# Tuning a nanobody against a putative pre-16S rRNA nuclease

The target is a putative pre-16S rRNA nuclease from unclassified Caldilineaceae. The site is a mostly helical surface bordered by loops, where charged and aromatic side chains lie close together.

Target sequence: MAGYRGYGQLMTPELKPRLMAVDVGLTKIGIAVNDSLWLGATPLEVLTRTSRKADFAHLCRLLDRYEVASVICGLPVSDHGDGETDRTAYIREWARRWMQAQRHWLEQARPVIFWDERWTTAAAKIAQREAGCRGPEDAVAAALILEAYMRARERSDPRGWGRIDP

Starting nanobody: EVKLVESGGGLVQPGGSLRLSCAASGSTVRLYTMGWYRQTPGKQRDLVADINRNGAAAYGDSVKGRFTISRDNTKNTVYLQMNSLKPEDTAVYYCYGDDENFDDYWGQGTQVTVSS

Predicted starting complex, target first:
């Protein structure tokens, strides 16, 4: 969470990097963003996938439009084995390709951080029941992934399931 | 130049099977994602299945369990095994791939018709 610096040095809140979370499905991608004060995550939209080029170009435009510093990519890890599945492998390769697209189209590519979405899936269902879900389910799920990541990072370095750096 | 050439379409009765093939030919351009889309008149192309270079695949909900995508990277070829076909699977099926420069390549399409 962004905070105020001590008296006498800075009078403005300390700004944090803005984040975007993605919940990648085969036909749809849920998207959420936060703010530079980390006050909360907001469901942004659901992208209906058409092709790698079109999808990646759209996502890259969102990175610039919202001045996103890092992407949080949900990873549906398994409770068994090392947690990796055909679905996690698919999402990891999708993200690797998107990193290449970012390097191709953007002046500054953004890192992609994988985050275990098992806890956020359970939390998303509870939040939808208790708060009255606003917006498409996939975008709400992305917002909850982002909320969980923000809380984990504020307590310590987030321990995720890897990352892809520029 | 990469060219994608589909084969294996045709007319089949409900419950039947077809195997679609798509060969990528041309330069030595490496294809990362290959896959299959389908389109009925008046609608946008829907992703049926795709497969990454490492073999990780995903399927649309309406075909999961009935269709299997696979690829042979040495032949630059992708396959779609379509079992338990239904009339709603009737469509033009398009092969798709992208390369290192994110250029999209589309085949010309092959008709699959499921009808008694």
């Amino acid at each position: 969470m962004a905070g105020y610096r001590g008296y006498g040095q800075l009078m403005t809140p300390e700004l944090k990097p803005r984040l975007m979370a993605v919940d990648v499905g085969l036909t749809k991608i849920g998207i959420a963003v936060n703010d530079s004060l980390w006050l909360g995550a907001t469901p942004l939209e659901v992208l209906t996938r058409t092709s790698r080029k079109a999808d990646f170009a759209h996502l890259c435009r969102l990175l610039d439009r919202y001045e996103v510093a890092s992407v949080i990519c949900g990873l549906p890890v398994s409770d068994h084995g090392d947690g990796e599945t055909d679905r996690t492998a698919y999402i990891r390769e999708w993200a690797r390709r998107w990193m290449q697209a970012q390097r191709h189209w953007l002046e500054q590519a953004r890192p992609v951080i994988f985050w275990d979405e098992r806890w956020t899936t359970a939390a998303a269902k509870i939040a939808q029941r208790e708060a009255g879900c606003r917006g498409p389910e996939d975008a709400v799920a992305a917002a909850l992934i982002l909320e969980a990541y923000m809380r984990a990072r504020e307590r310590s370095d987030p321990r995720g399931w890897g990352r892809i750096d520029p | 130049e990469v060219k994608l050439v589909e084969s294996g379409g045709g007319l089949v009765q409900p419950g039947g099977s077809l195997r679609l093939s798509c060969a990528a030919s041309g330069s030595t351009v490496r294809l990362y994602t290959m896959g299959w889309y389908r389109q009925t008149p008046g609608k946008q192309r829907d992703l049926v299945a795709d497969i990454n270079r490492n073999g990780a695949a995903a399927y649309g909900d309406s075909v999961k369990g009935r269709f299997t995508i696979s690829r042979d990277n040495t032949k630059n070829t992708v396959y779609l095994q379509m079992n338990s076909l239904k009339p709603e699977d009737t469509a033009v099926y398009y092969c798709y791939g992208d390369d290192e420069n994110f250029d999209d390549y589309w085949g010309q399409g092959t008709q699959v018709t499921v009808s008694s």

The site includes target residues R52, F56, Y90, E93, W94, R97, H104 and W105 in helices, and L26, R49, T50 and S51 in loops. Numbering runs sequentially along each chain, without an antibody scheme.

All structures and effects on binding here come from computation, and none has been measured. Each step is compared with the parent, meaning the best design so far.

## 1. T28N

With T28N in CDR1, predicted binding is essentially unchanged. Neither threonine nor asparagine makes a lasting contact with the target, which probably explains the indifference. The starting design remains the parent.

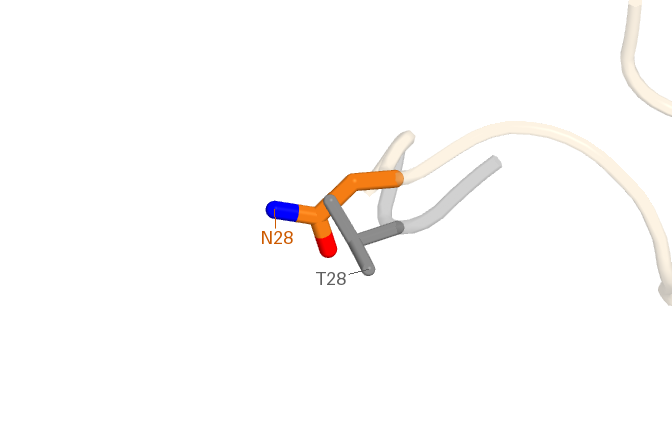
T28N with the old binder laid onto the new pose, the old side chain gray and the new one orange; target residues, blue in close-ups, are too distant to be drawn here. Dashes in these pictures mark polar contacts in a single prediction; the discussion ignores those that don't recur across predictions.

## 2. N101D

Predicted affinity falls sharply with N101D in CDR3. The parent's asparagine only grazes target H104, and the variant cannot be placed reliably on the target. So light a contact does not explain the loss. One possibility is that another negative charge disturbs an already acidic loop. N101 stays.

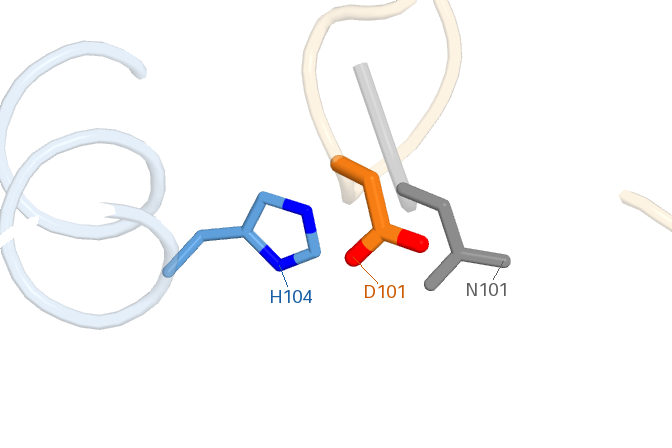
N101D near target H104, with the variant laid onto the earlier design's pose.

## 3. Y32D + D50E

The pair Y32D + D50E is predicted to be tolerated, with no real gain. In CDR1, Y32 rests against target R97 and hydrogen-bonds to target Q100. Aspartate trades that hydrogen bond for a salt bridge to R97, but also sits near the like charge of target E93.

In CDR2, E50 does what D50 did, pairing with target R52 while touching and hydrogen-bonding to target Y90. Elsewhere, binder Y96 loses its hydrogen bond to the backbone of target R52. Gains and losses may cancel, and the parent is kept.

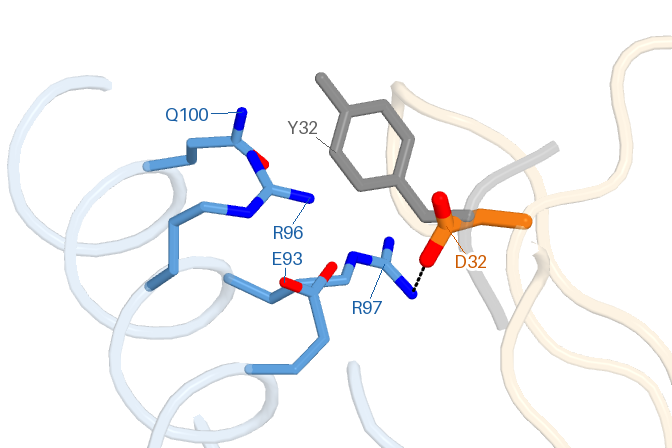
Y32D beside target E93, R96, R97 and Q100.

## 4. D50H + F102Y

For D50H + F102Y, the predicted effect is strongly negative, and the pair is dropped. No dependable pose emerges, so any explanation rests on the parent. Histidine removes the CDR2 charge that pairs with target R52. Tyrosine adds a hydroxyl to a CDR3 ring nestled among target F56, R97, Q100, A101, H104 and W105, where it might lack room or a polar partner. Either substitution could be responsible.

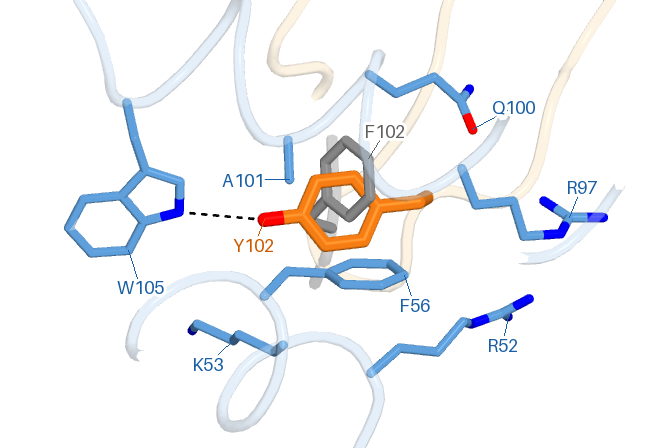
F102Y among target residues including F56, R97, Q100, A101 and W105.

## 5. Y32F + T33I

Predicted affinity is much lower with Y32F + T33I in CDR1. Phenylalanine lacks the hydroxyl that presumably bonds to target Q100, while isoleucine puts a larger, nonpolar group where T33 skims target R52. The variant's placement is too uncertain to show new contacts, and the two effects cannot be separated. Neither substitution is kept.

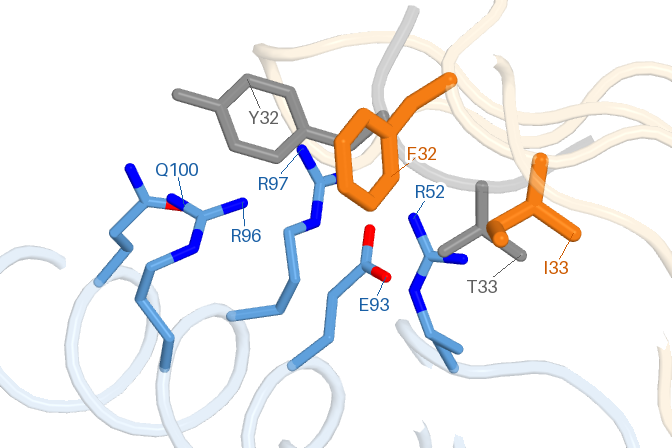
Y32F + T33I with target R52, E93, R96, R97 and Q100.

## 6. T33S

T33S alone leaves predicted binding about the same. Serine lies against target R52 and hydrogen-bonds to it, where threonine made only a glancing contact. A small hydroxyl side chain seems to suit this spot, but the added bond brings no evident benefit, so the parent stands.

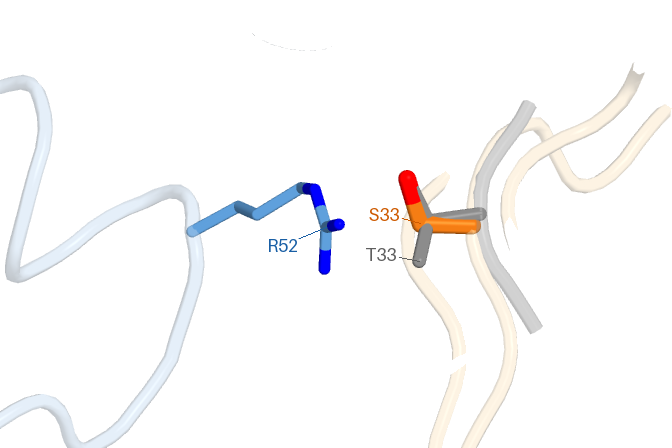
T33S next to target R52.

## 7. A58G

Predicted affinity rises sharply with A58G in CDR2. Alanine leans on target Y90, whereas glycine only brushes target L26 and Y90. Binder A56 also loses its contact with that tyrosine.

The contacts alone do not explain the gain. Removing the methyl group may relieve crowding, or glycine's backbone freedom may let CDR2 settle more comfortably. This variant becomes the parent.

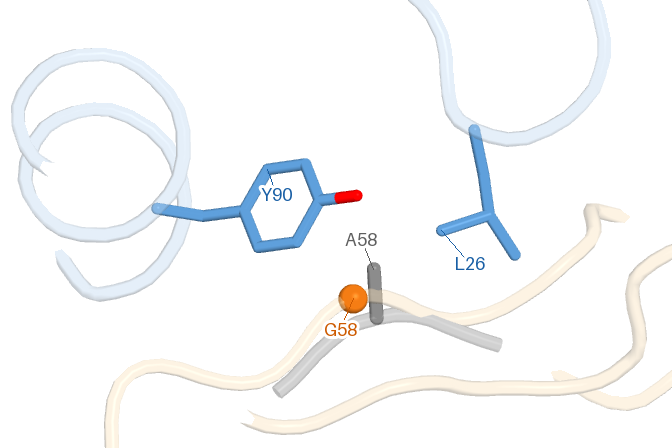
A58G with target L26 and Y90.

## 8. Y32F + D98S

Combining Y32F + D98S is predicted to be very damaging. In the parent, Y32 touches target R97, while D98 in CDR3 forms a salt bridge to that arginine and lies against target R52. The variant adopts a different pose, in which neither new residue holds a steady contact. Losing the acid between two arginines is a plausible cause, although Y32F may contribute. Both are discarded.

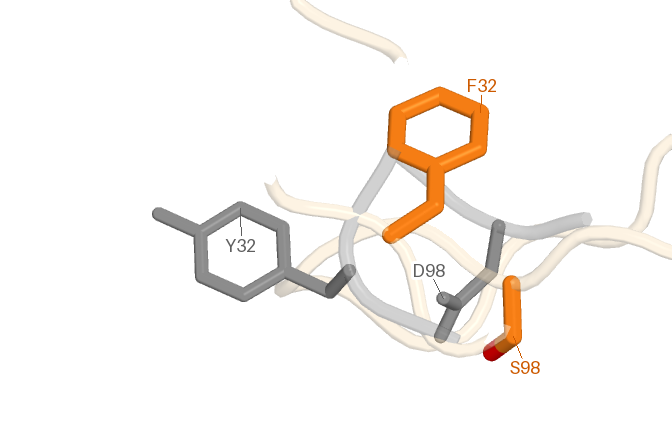
Y32F + D98S with the old binder laid onto the new pose and no target residue near enough to draw.

## 9. T33S

On the parent carrying G58, T33S reduces predicted binding. Here threonine already hydrogen-bonds to target R52 and sits snugly against it, and serine keeps only the bond. Binder Y32 gains a hydrogen bond to target E93, but packing is lost between binder N54 and target E93, and between binder D98 and target R52.

A substitution that was neutral in step 6 now has a cost, perhaps because threonine contributes more in this background. The parent is retained.

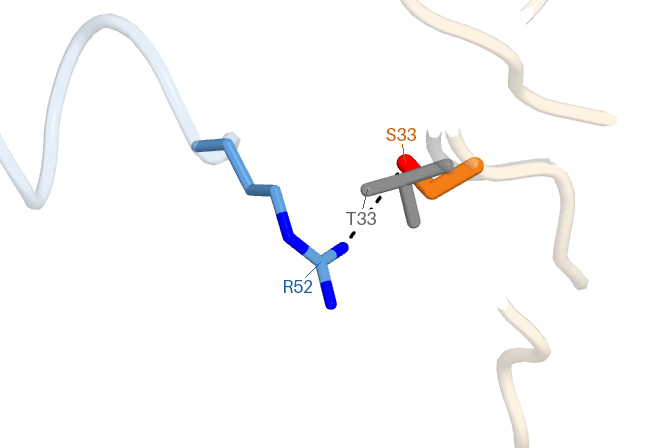
T33S alongside target R52.

## 10. D98W

D98W has a large negative predicted effect and is rejected. The variant has no trustworthy pose. Tryptophan cannot replace the salt bridge to target R97, and its bulk may fit poorly beside target R52. Together with step 8, this suggests that binder position 98 needs its negative charge.

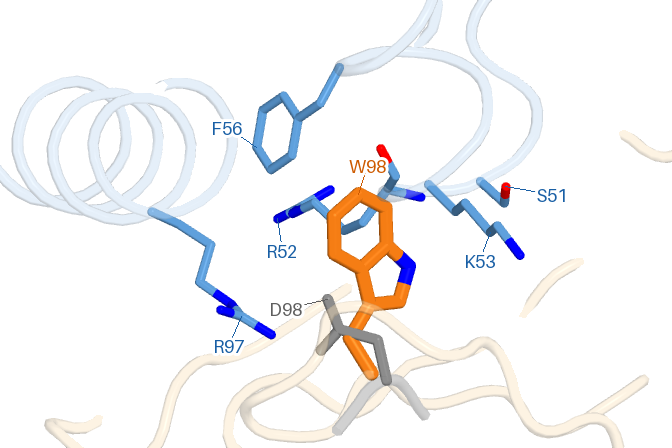
D98W laid onto the earlier design's pose, with target S51, R52, K53, F56 and R97.

## 11. D50G + G58M

Predicted binding is greatly reduced by D50G + G58M in CDR2. The parent's D50 forms salt bridges with target R49 and R52 and a hydrogen bond with target Y90, and glycine has no side chain to do the same. Methionine adds bulk near target L26 and Y90, where even alanine was less favorable than glycine. Both could hurt, but the variant's binding mode is unresolved and neither is tested alone. The parent stays.

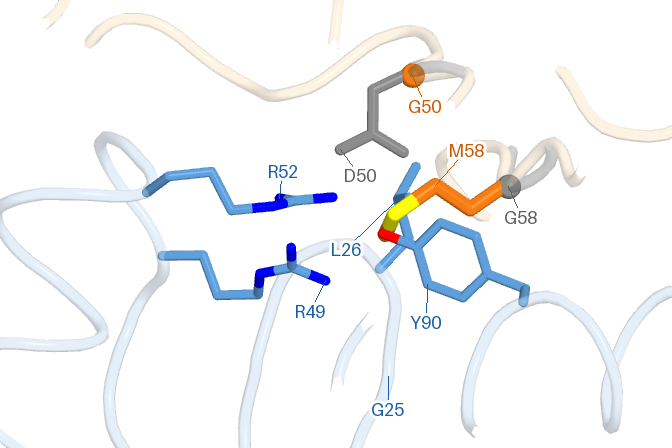
D50G + G58M laid onto the earlier design's pose, with target G25, L26, R49, R52 and Y90.

## 12. Y32R

With Y32R, predicted affinity falls steeply. Arginine preserves the tyrosine's packing against target R97 but brings a positive charge close to target R96 and R97. Repulsion is the likely problem, and a new contact between binder F102 and target K53 does not make up for it. The substitution is dropped.

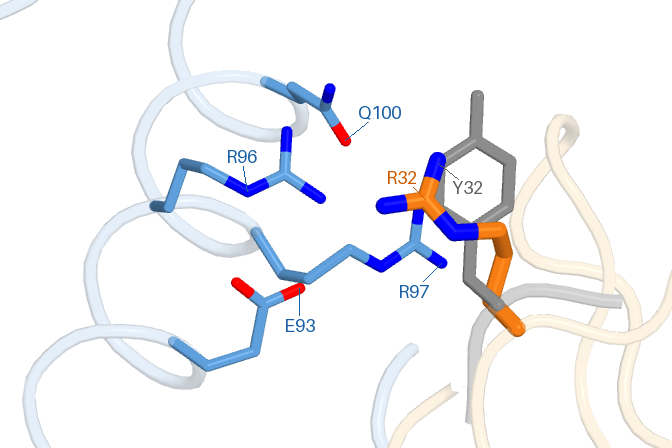
Y32R with target E93, R96, R97 and Q100.

## 13. Y32E

Y32E is predicted to be tolerated, coming out level with the parent. Glutamate lies along target R97 as tyrosine did, without forming a salt bridge. The aromatic ring therefore appears dispensable, which supports charge as the trouble in step 12. With no gain, Y32 remains.

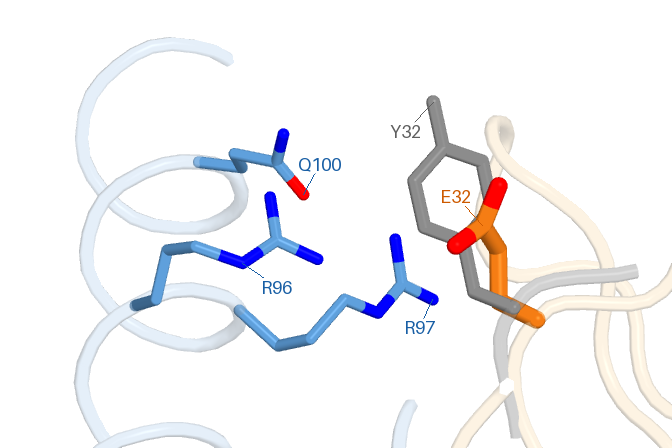
Y32E near target R96, R97 and Q100.

## 14. Y32D

Predicted binding is effectively unchanged by Y32D alone. Aspartate maintains the contact with target R97 and adds salt bridges to target R96 and R97. The cost of stripping water from charged groups may offset their attraction, as often happens at protein surfaces. The parent is kept.

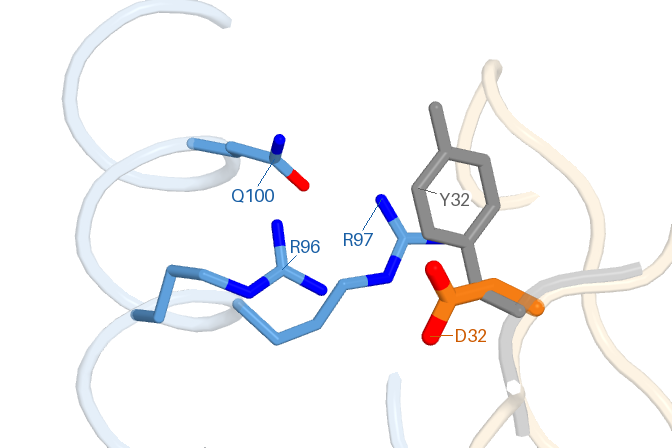
Y32D near target R96, R97 and Q100.

## 15. T33S + N52F

Predicted affinity is higher with T33S + N52F. Binder S33 keeps the hydrogen bond to target R52 but gives up threonine's packing. In CDR2, N52 touched only target E93, whereas phenylalanine reaches target R52, Y90, E93, W94 and R97. An aromatic ring suits such a patch, since it can lie against other rings and the hydrocarbon stems of long charged side chains.

Because T33S alone was unfavorable on this same parent, the gain most likely comes from N52F. Both substitutions pass into the new parent.

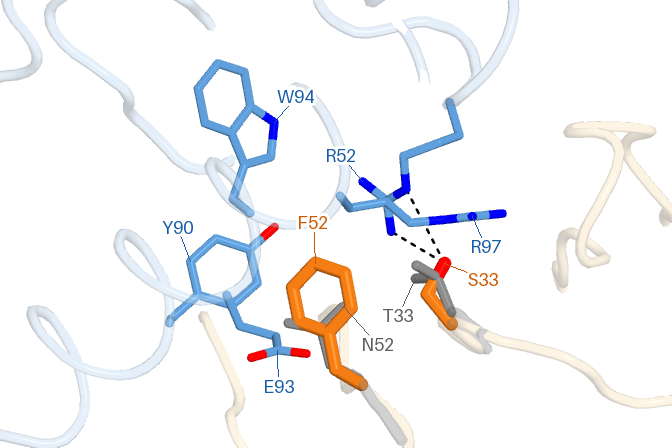
T33S + N52F with target R52, Y90, E93, W94 and R97.

## 16. A57I

The predicted effect of A57I in CDR2 is neutral. Like alanine, isoleucine makes only marginal contact with target D86 and Y90, so its extra bulk seems to go unused. Binder A56 picks up a contact with target E93 to no clear benefit, and the substitution is not carried forward.

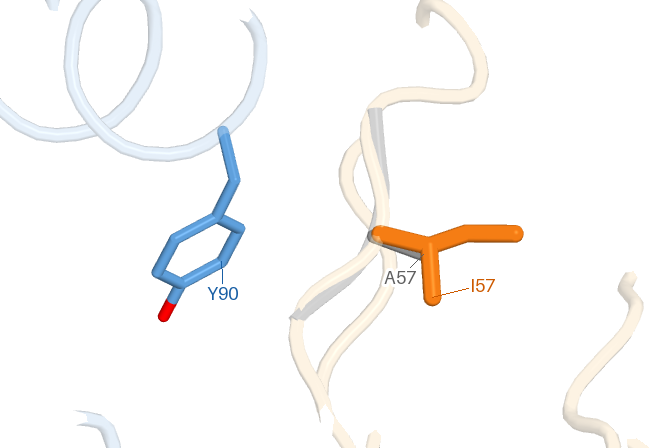
A57I beside target Y90.

## What this target wants from a binder

The best design overall carries T33S + N52F + A58G. Its predicted affinity is far higher than that of the start, and its interface is modelled with confidence.

Final sequence: EVKLVESGGGLVQPGGSLRLSCAASGSTVRLYSMGWYRQTPGKQRDLVADIFRNGAAGYGDSVKGRFTISRDNTKNTVYLQMNSLKPEDTAVYYCYGDDENFDDYWGQGTQVTVSS

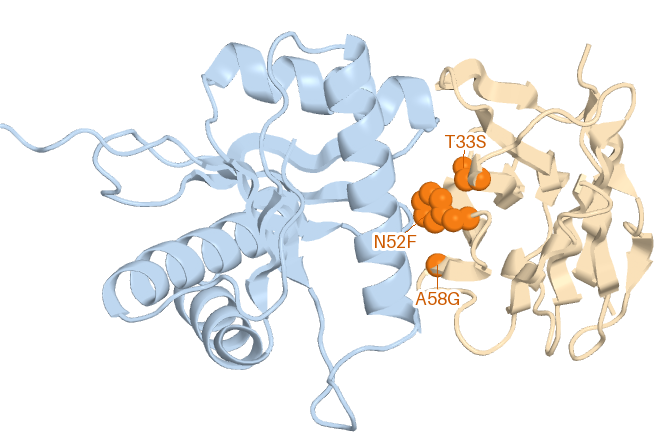
The whole final complex, with the target pale blue, the binder pale orange and the side chains that differ from the start as orange spheres.

The predictions favor acids at binder positions 50 and 98, facing target R49, R52 and R97. Every variant that removes either acid has much lower predicted affinity, though only D98W does so in isolation. Glutamate at 50 is tolerated alongside Y32D.

They also favor phenylalanine at binder position 52, against target Y90 and W94, and glycine at binder position 58. Binder F102 covers the patch around target F56 and W105, while binder Y37, Y96 and D104 hydrogen-bond to the target stretch from T50 to R52. The case for these four rests on modelled contacts, since none is changed alone.

On the binder's CDR1, position 33 appears to suit a small hydroxyl side chain, with threonine at least as good as serine in direct comparisons. Position 32 accepts tyrosine or an acid. The predictions argue against a positive charge at binder position 32, aspartate at 101, tryptophan at 98 and probably any added bulk at 58.